Scientist: The target is an Alba-like domain-containing protein from Debaryomyces, possibly just one domain of it. The binder is a nanobody, numbered sequentially along its chain.

Target: MSAHVIETNEDISKDIFEEEKNLFEVESNALYQKVIGSKGLQTIPSKNLTIINKNDSIKTKVTQITNLLRSQTEPLLIAGKSNAISKMLTISELLKSTIRNDHPTVRLKQYNKLTKQSSLHNPNYKQTNKTVKQRNNVDNFMNDAGIHGHKIYQLPILYILFVPKEDSSLELSGWSHQDN

Starting binder: QVQLVETGGGLVQAGGSLRLSCAASGRTISRYSIAWFRQAPGTEREFVALITALGTELYADSVKGRFVISRDNDKNMAYLQMNSLKSEDTAIYYCGAGRPRGGGDPRLPSPYDYWGQGTQVTVSS

The predicted pose of the binder on its target:
């Protein structure tokens, strides 16, 4: 009974990763629309939703987000999943410091929401030298995972909502206000 | 490859309640966004409510506080509880299901790949 490391085929891993990414994006968009209280059938708030990835540049994101918060009254939603959350927190604290120092008339409110997503992806996976059994077919791998009890991870998702101008129409039920 | 069937429509007096069901077959809908739209004669389909795969609910302003969307993935079902019905709620109600995609407004019909045949809801005064 040796330890078996299941190495996911690169194509299988990309397909699963892309679907889970799309679920996260759809959820993030829906959450923003819920907060602003949907006034019409179409608002595509791509500039008002920023998803932080693990490999994003902190400096670039701080600059982009600060410029948006300085130039608009609409809320901005920042979202991070799993191992991207620490970078998201760093970006969040740096942008608040920048606004406090450079744009002190912007009175920024912050609200947080923590949730989770089920994933087949291990967030802490590191390649090891363990013996590897591989399946070469996406369908076979997924069937075997279902039959053999493929591991499912619960990945944290953190949402931070920045509100540059108070708006009593925002639907913030389930959000936690953070004093800054 | 997903078939959707709506049930639970009918005639109801204003102020009454109805519960619509959307039964899915062919494939589990656990990773789909599910939406209800409605259509009165001579109009385009109007968004009513949606629930994402992760459980976030959105409502049109005209039904907010009166309608509740829910899903039961184990039964492959979605529901629309309609309370405090008004005559302007009279329409054919359609259930739609869409796979997750980047971008797009989920309150428009285009993200939904599968649709049921619709169920009539008539609210009398």
């Amino acid at each position: 009974m040796s330890a078996h490391v299941i190495e996911t085929n690169e194509d299988i891993s990309k397909d699963i990763f892309e679907e889970e990414k799309n679920l996260f994006e759809v959820e993030s968009n829906a959450l923003y629309q819920k907060v602003i209280g949907s006034k019409g059938l179409q608002t595509i708030p791509s500039k008002n939703l920023t998803i932080i990835n693990k490999n994003d540049s902190i400096k670039t994101k701080v600059t982009q987000i600060t410029n948006l918060l300085r130039s608009q009254t609409e809320p901005l939603l920042i979202a991070g999943k799993s191992n991207a959350i620490s970078k998201m927190l760093t970006i969040s604290e740096l942008l608040k410091s920048t606004i406090r120092n450079d744009h002190p008339t912007v009175r920024l409110k912050q609200y947080n929401k923590l949730t989770k997503q089920s994933s087949l992806h291990n967030p802490n996976y590191k390649q090891t030298n363990k013996t590897v059994k591989q399946r070469n077919n996406v369908d076979n791998f997924m069937n075997d995972a279902g039959i053999h009890g493929h591991k499912i991870y619960q990945l944290p998702i953190l949402y931070i909502l920045f509100v540059p101008k108070e708006d009593s129409s925002l639907e913030l039920s389930g959000w936690s206000h953070q004093d800054n | 490859q997903v078939q959707l069937v709506e049930t639970g429509g009918g005639l109801v007096q204003a102020g009454g309640s109805l519960r619509l069901s959307c039964a899915a077959s062919g494939r589990t809908i656990s990773r789909y966004s599910i939406a209800w739209f409605r259509q009165a004669p001579g109009t385009e389909r109007e968004f009513v409510a949606l629930i994402t795969a992760l459980g976030t609910e959105l409502y049109a302003d005209s039904v907010k506080g009166r309608f509740v969307i829910s899903r039961d993935n184990d039964k492959n079902m979605a529901y629309l509880q309609m309370n405090s019905l008004k005559s302007e709620d009279t329409a054919i109600y359609y259930c739609g299901a869409g796979r997750p995609r980047g971008g797009g407004d989920p309150r428009l019909p285009s993200p939904y790949d599968y649709w049921g045949q619709g169920t009539q809801v008539t609210v009398s005064s």

Where is the site?

Colleague: Mainly on the target's helical stretch from E19 to K34, plus loop residue L41 and strand residue Q117. The binder's R31 in CDR1 pairs with target E19. In CDR2, T52 and T56 hydrogen-bond to target E27, while L58 rests on target A30, Q33 and K34. CDR3 reaches target N22, L23 and L41. All structures and binding changes here are computed, and none is confirmed by measurement.

Scientist: Is L54->Y/P106->L bad news for binding?

Colleague: No, predicted binding rises, and this becomes the baseline. In CDR2, Y54 keeps leucine's contacts with target E27 and Q117, reaches L23 and hydrogen-bonds to Q117. In CDR3, L106 grazes target V26, where proline had no steady partner. The pose shifts, bringing binder T56 against target L31. The larger ring may help, but the mutations share the credit.

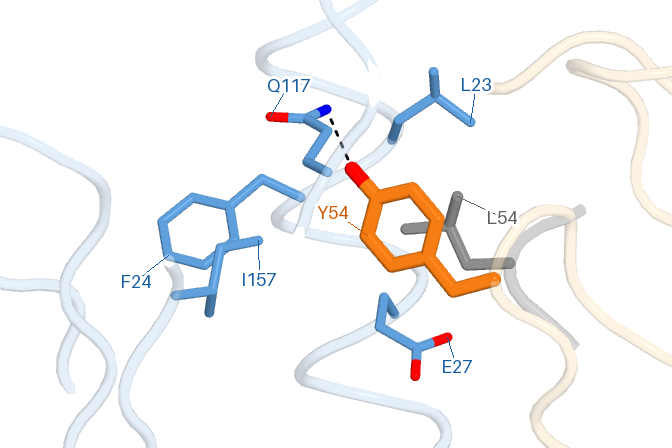
L54->Y among target L23, F24, E27, Q117 and I157, with the old side chain gray, the new one orange and target residues blue. The close-ups each come from a single predicted structure, whose polar contacts are dashed; the discussion ignores those that don't recur across predictions.

Scientist: What happens if we go with E57->S/R101->T?

Colleague: Predicted binding weakens, so we keep the baseline. CDR2 position 57 only brushes target K34 either way, and CDR3 position 101 still grazes N22 but leaves V26. The damage may be indirect: the pose shifts, binder P100 leaves target E19, and binder R107 loses a hydrogen bond to the target's L41 backbone.

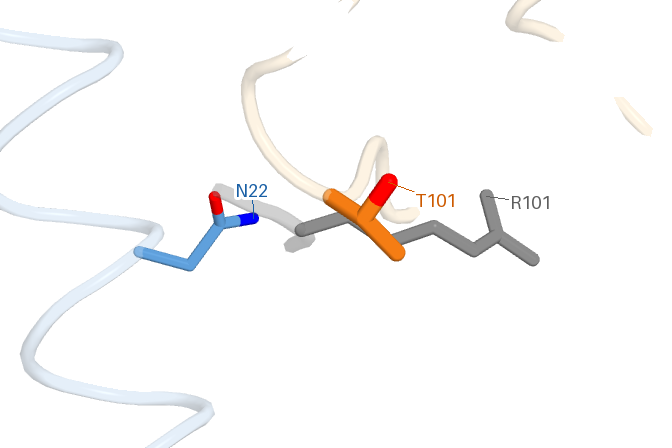
R101->T beside target N22.

Scientist: I'm deciding whether to order P100->Q. Better or worse than the baseline?

Colleague: Worse; modelled binding drops, so it is left out. This CDR3 proline sits against target E19, N22 and L23, whereas glutamine merely skims N22 and V26. Proline's compact ring probably supplies both a close fit and a stiffer loop.

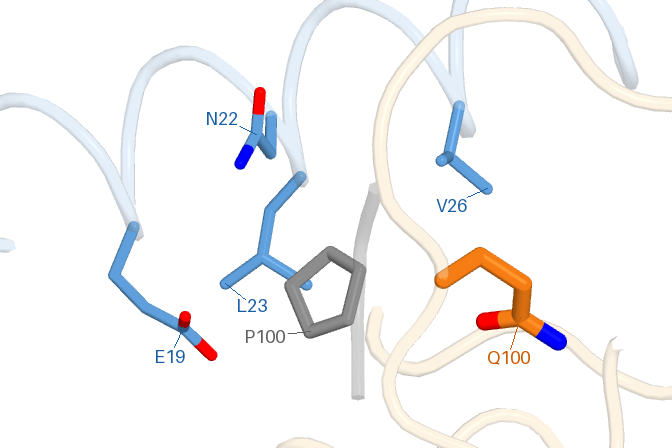
P100->Q with target E19, N22, L23 and V26.

Scientist: Should Y54->F/L58->G be avoided?

Colleague: Yes, predicted binding drops sharply, and the baseline stands. The variant has no reliable docked position. Phenylalanine lacks the hydroxyl that can bond to target Q117, and glycine removes the side chain covering target A30, Q33 and K34. This pair alone can't tell us which matters.

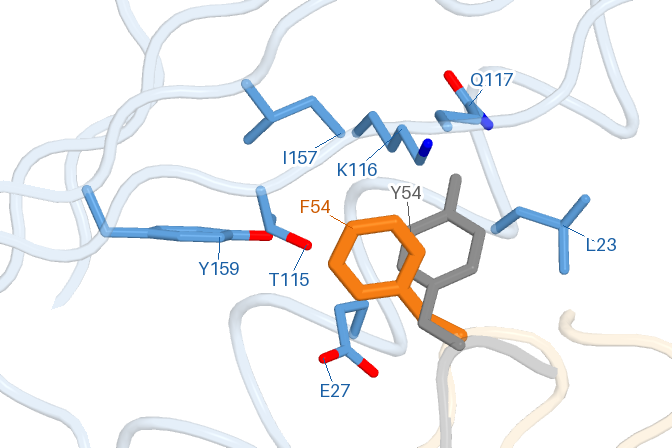
Y54->F laid onto the earlier pose, near target L23, E27, Q117 and I157.

Scientist: Is R31->G/T52->N deleterious?

Colleague: Yes, strongly so in the prediction, and we discard it. No convincing complex emerges. In the baseline, binder R31 forms a salt bridge with target E20 and leans on L23, while T52 hydrogen-bonds to target E27. Glycine gives up the charge, and asparagine may misplace the hydrogen bond.

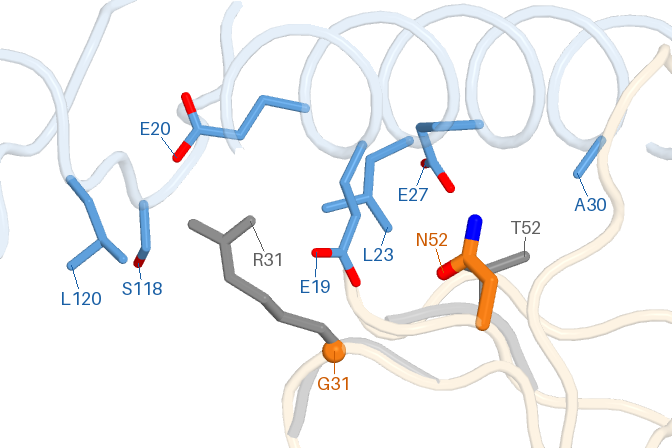
R31->G/T52->N laid onto the earlier pose, near target E19, E20, L23 and E27.

Scientist: Is T52->R/E57->Q bad news?

Colleague: Yes, predicted binding suffers badly, with no dependable pose, so the baseline holds. Arginine might seem a natural partner for target E27, but it may be too long for the spot where threonine makes its bond. Binder E57 only grazes target K34, though its replacement could contribute.

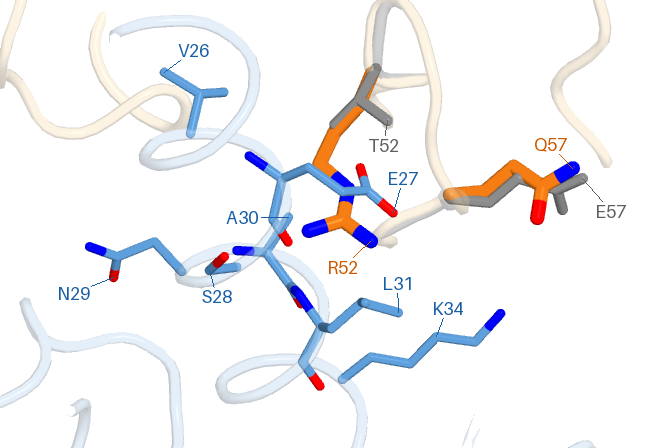
T52->R/E57->Q laid onto the earlier pose, near target E27, A30, L31 and K34.

Scientist: What happens with Y54->F/R99->Y?

Colleague: Predicted binding improves, giving a new baseline. F54 loses the hydrogen bond to target Q117 but still lies against L23, E27 and Q117, and adds I157. In CDR3, Y99 trades arginine's salt bridge with target E19 for a hydrogen bond and close packing. Binder R31 also settles against E19 as P100 leaves it. Neither mutation is isolated, but the hydroxyl at 54 looks dispensable, which points to L58->G in the earlier pair.

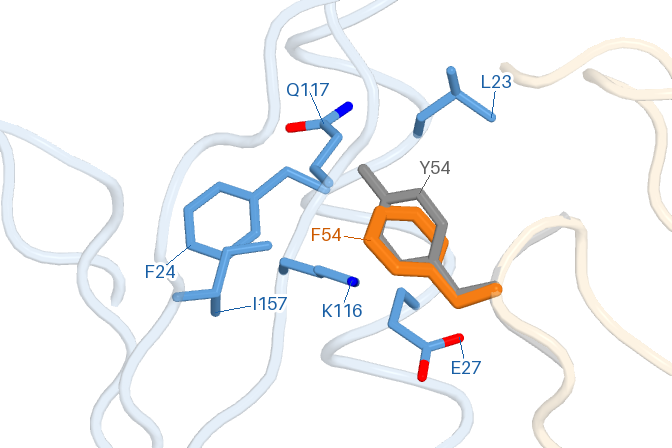
Y54->F among target L23, E27, Q117 and I157.

Scientist: Would G102->Y bind better or worse than the baseline?

Colleague: Much worse, by prediction, so glycine stays. It barely meets target N22 and E25, while tyrosine presses against V26 and P45, and binder F54 gains target F24. However, binder P100 loses its backbone hydrogen bond to target N22, and R107 its bond to Q33. CDR3 probably needs glycine's small size or flexibility here.

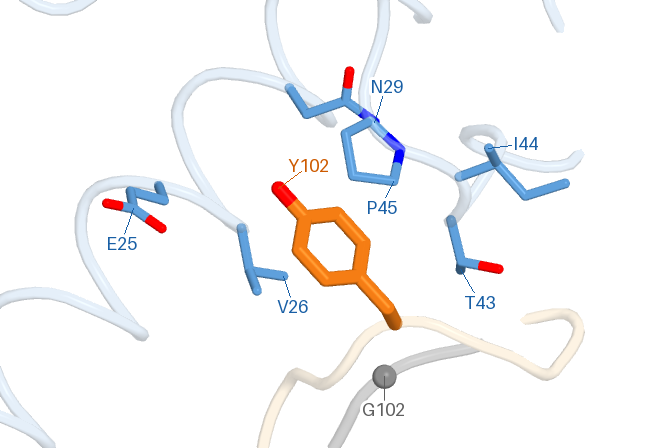
G102->Y near target E25, V26 and P45, with the old binder laid onto the new pose.

Scientist: Should E57->L/R101->E be avoided?

Colleague: Yes, computed binding falls steeply, and neither is kept. The binder finds no trustworthy placement. Both original residues touch the target only lightly, so their contacts don't explain this. A negative charge at 101 might be unwelcome beside such an acidic helix.

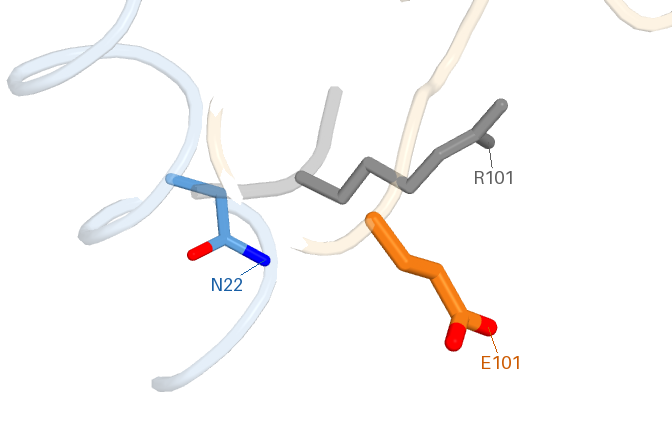
R101->E laid onto the earlier pose, beside target N22.

Scientist: Is T56->S/L106->Y deleterious?

Colleague: Yes, it is predicted to bind less well, so the baseline stays. The binder docks differently. T56 bonds to target E27 and covers A30 and L31, whereas serine just skims L23, Q117 and S118. Position 106 goes from resting on target V26 to covering L23, V26 and E27, and bonding to E27. Those gains apparently don't offset the displaced CDR2.

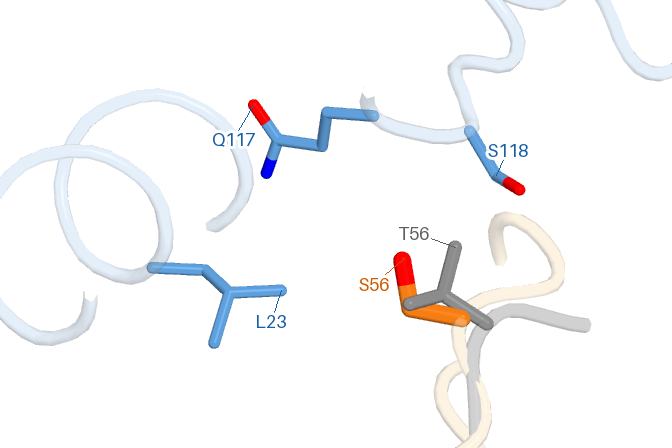
T56->S near target L23, Q117 and S118, with the old binder laid onto the new pose.

Scientist: Is F54->M/L58->T bad news?

Colleague: Yes, predicted binding suffers greatly, and we drop it. There is no credible pose. Flexible methionine replaces the ring lying on target L23, E27, Q117 and I157, while threonine is shorter and more polar than the leucine on A30, Q33 and K34. Suspicion again falls on 58, without proof.

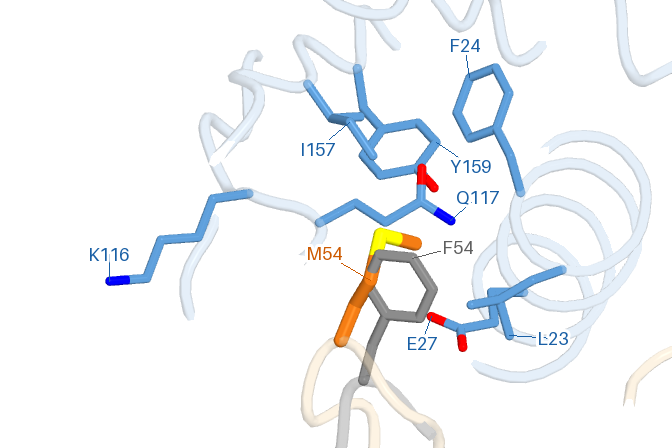
F54->M among target L23, E27, Q117 and I157.

Scientist: What happens with L58->F/R101->H?

Colleague: Modelled binding gets much weaker, leaving the baseline unchanged. F58 keeps target K34 and reaches L41 but abandons A30 and Q33, and H101 has no steady partner. As the pose shifts, binder A53 and F54 gain contacts, but T56 loses target E27 and A30, and P100 its bond to N22. The ring may be too bulky for leucine's place.

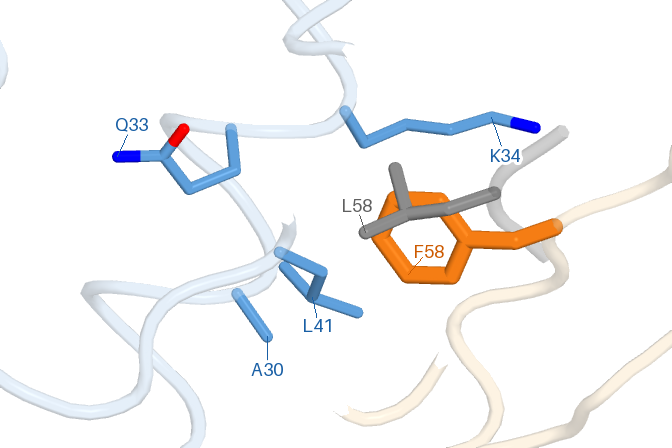
L58->F with target A30, Q33, K34 and L41.

Scientist: If I order R107->F, should I expect better or worse?

Colleague: Better; predicted binding improves, and it joins the baseline. This CDR3 arginine hydrogen-bonds to target Q33 and the L41 backbone. Phenylalanine instead nestles against Q33, L41 and I44. Binder framework residues join in, F47 meeting target L41 and K64 bonding to the G37 backbone, while binder D105 reaches target I44. The greasy patch on this loop seems to favor a nonpolar ring.

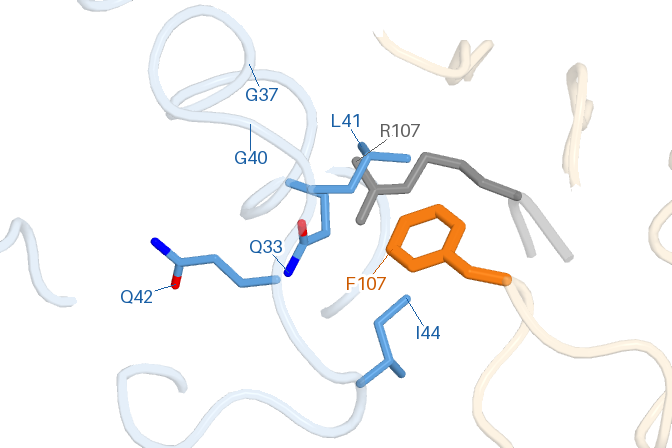
R107->F among target Q33, G37, L41 and I44.

Scientist: Should Y99->F/L106->Y be avoided?

Colleague: Yes, predicted binding plunges, so we keep the baseline. Lacking the hydroxyl, F99 leaves target E19 and only grazes E7 and D15. Position 106 swaps light contact with target V26 and I44 for packing on L23 and a bond to the E19 backbone. The pose shifts, separating binder P100 from target N22 and K64 from G37. Both variants with Y106 move the binder, so the missing hydroxyl may not be the whole cause.

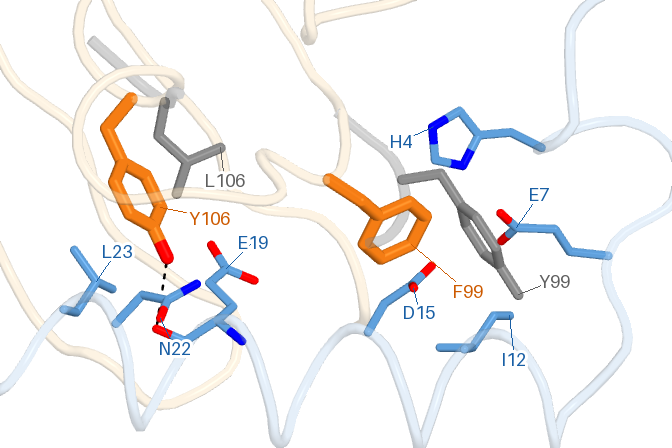
Y99->F/L106->Y near target E7, D15, E19 and L23, with the old binder laid onto the new pose.

Scientist: Is F54->S/E57->D deleterious?

Colleague: No, it is predicted to be about neutral, and isn't carried forward. Serine keeps target E27 but loses L23 and Q117, and binder K64 loses its bond to target G37. Meanwhile D57 turns a glancing contact with target K34 into a salt bridge and a backbone hydrogen bond. Gains and losses may cancel, so a ring at 54 isn't indispensable.

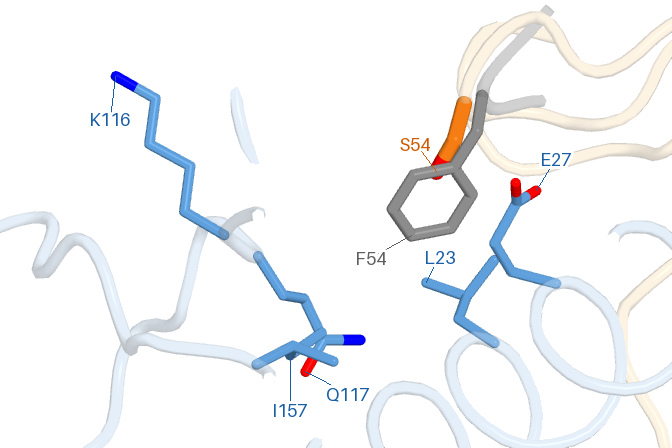
F54->S with target L23, E27, Q117 and I157.

Scientist: Is T56->G/Y99->W bad news?

Colleague: Yes, predicted binding suffers severely, with no reliable pose, and neither is adopted. Glycine removes the side chain that bonds to target E27 and touches A30 and K34. Tryptophan is bulkier than tyrosine and lacks its hydroxyl for target E19. Either could be responsible.

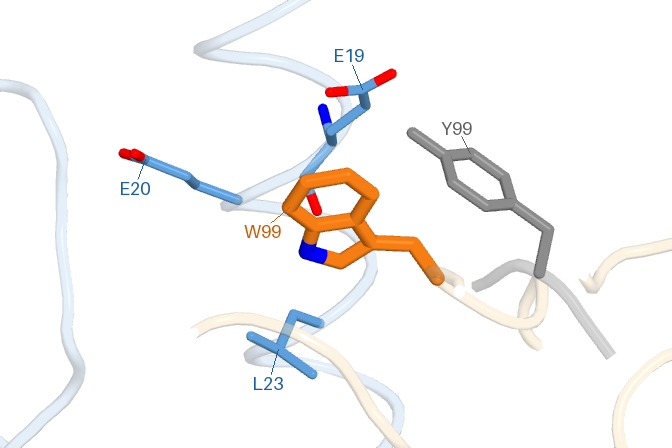
Y99->W near target E19, E20 and L23.

Scientist: Which design is best overall?

Colleague: The one carrying L54->F/R99->Y/P106->L/R107->F relative to the start. It has a confidently modelled interface and far better predicted binding.

Final binder: QVQLVETGGGLVQAGGSLRLSCAASGRTISRYSIAWFRQAPGTEREFVALITAFGTELYADSVKGRFVISRDNDKNMAYLQMNSLKSEDTAIYYCGAGYPRGGGDLFLPSPYDYWGQGTQVTVSS

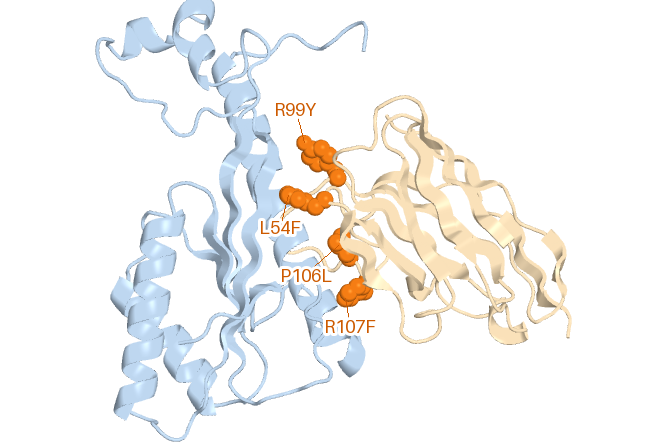
The final complex, with the target pale blue, the binder pale orange and side chains that differ from the start as orange spheres.

Scientist: So what does this target want from a binder?

Colleague: The predictions favor compact hydrogen-bonding side chains, binder T52 and T56, at target E27, and binder R31 and Y99 around target E19. They favor nonpolar packing elsewhere: a medium-sized leucine at 58 against target A30, Q33 and K34, and phenylalanine at 107 against L41 and I44. A ring at 54 suits target L23 and Q117, though serine is tolerated alongside D57. In CDR3, P100 and G102 appear to hold the backbone against target N22.

The clearest things to avoid are glutamine at 100 and bulk at 102. Replacing binder T52, T56, L58 or R101, or putting tyrosine at 106, is also disfavored, though that evidence comes only from paired mutations. New contacts tend not to pay when they cost the hydrogen bonds holding the binder to the target's helix at N22 and E27.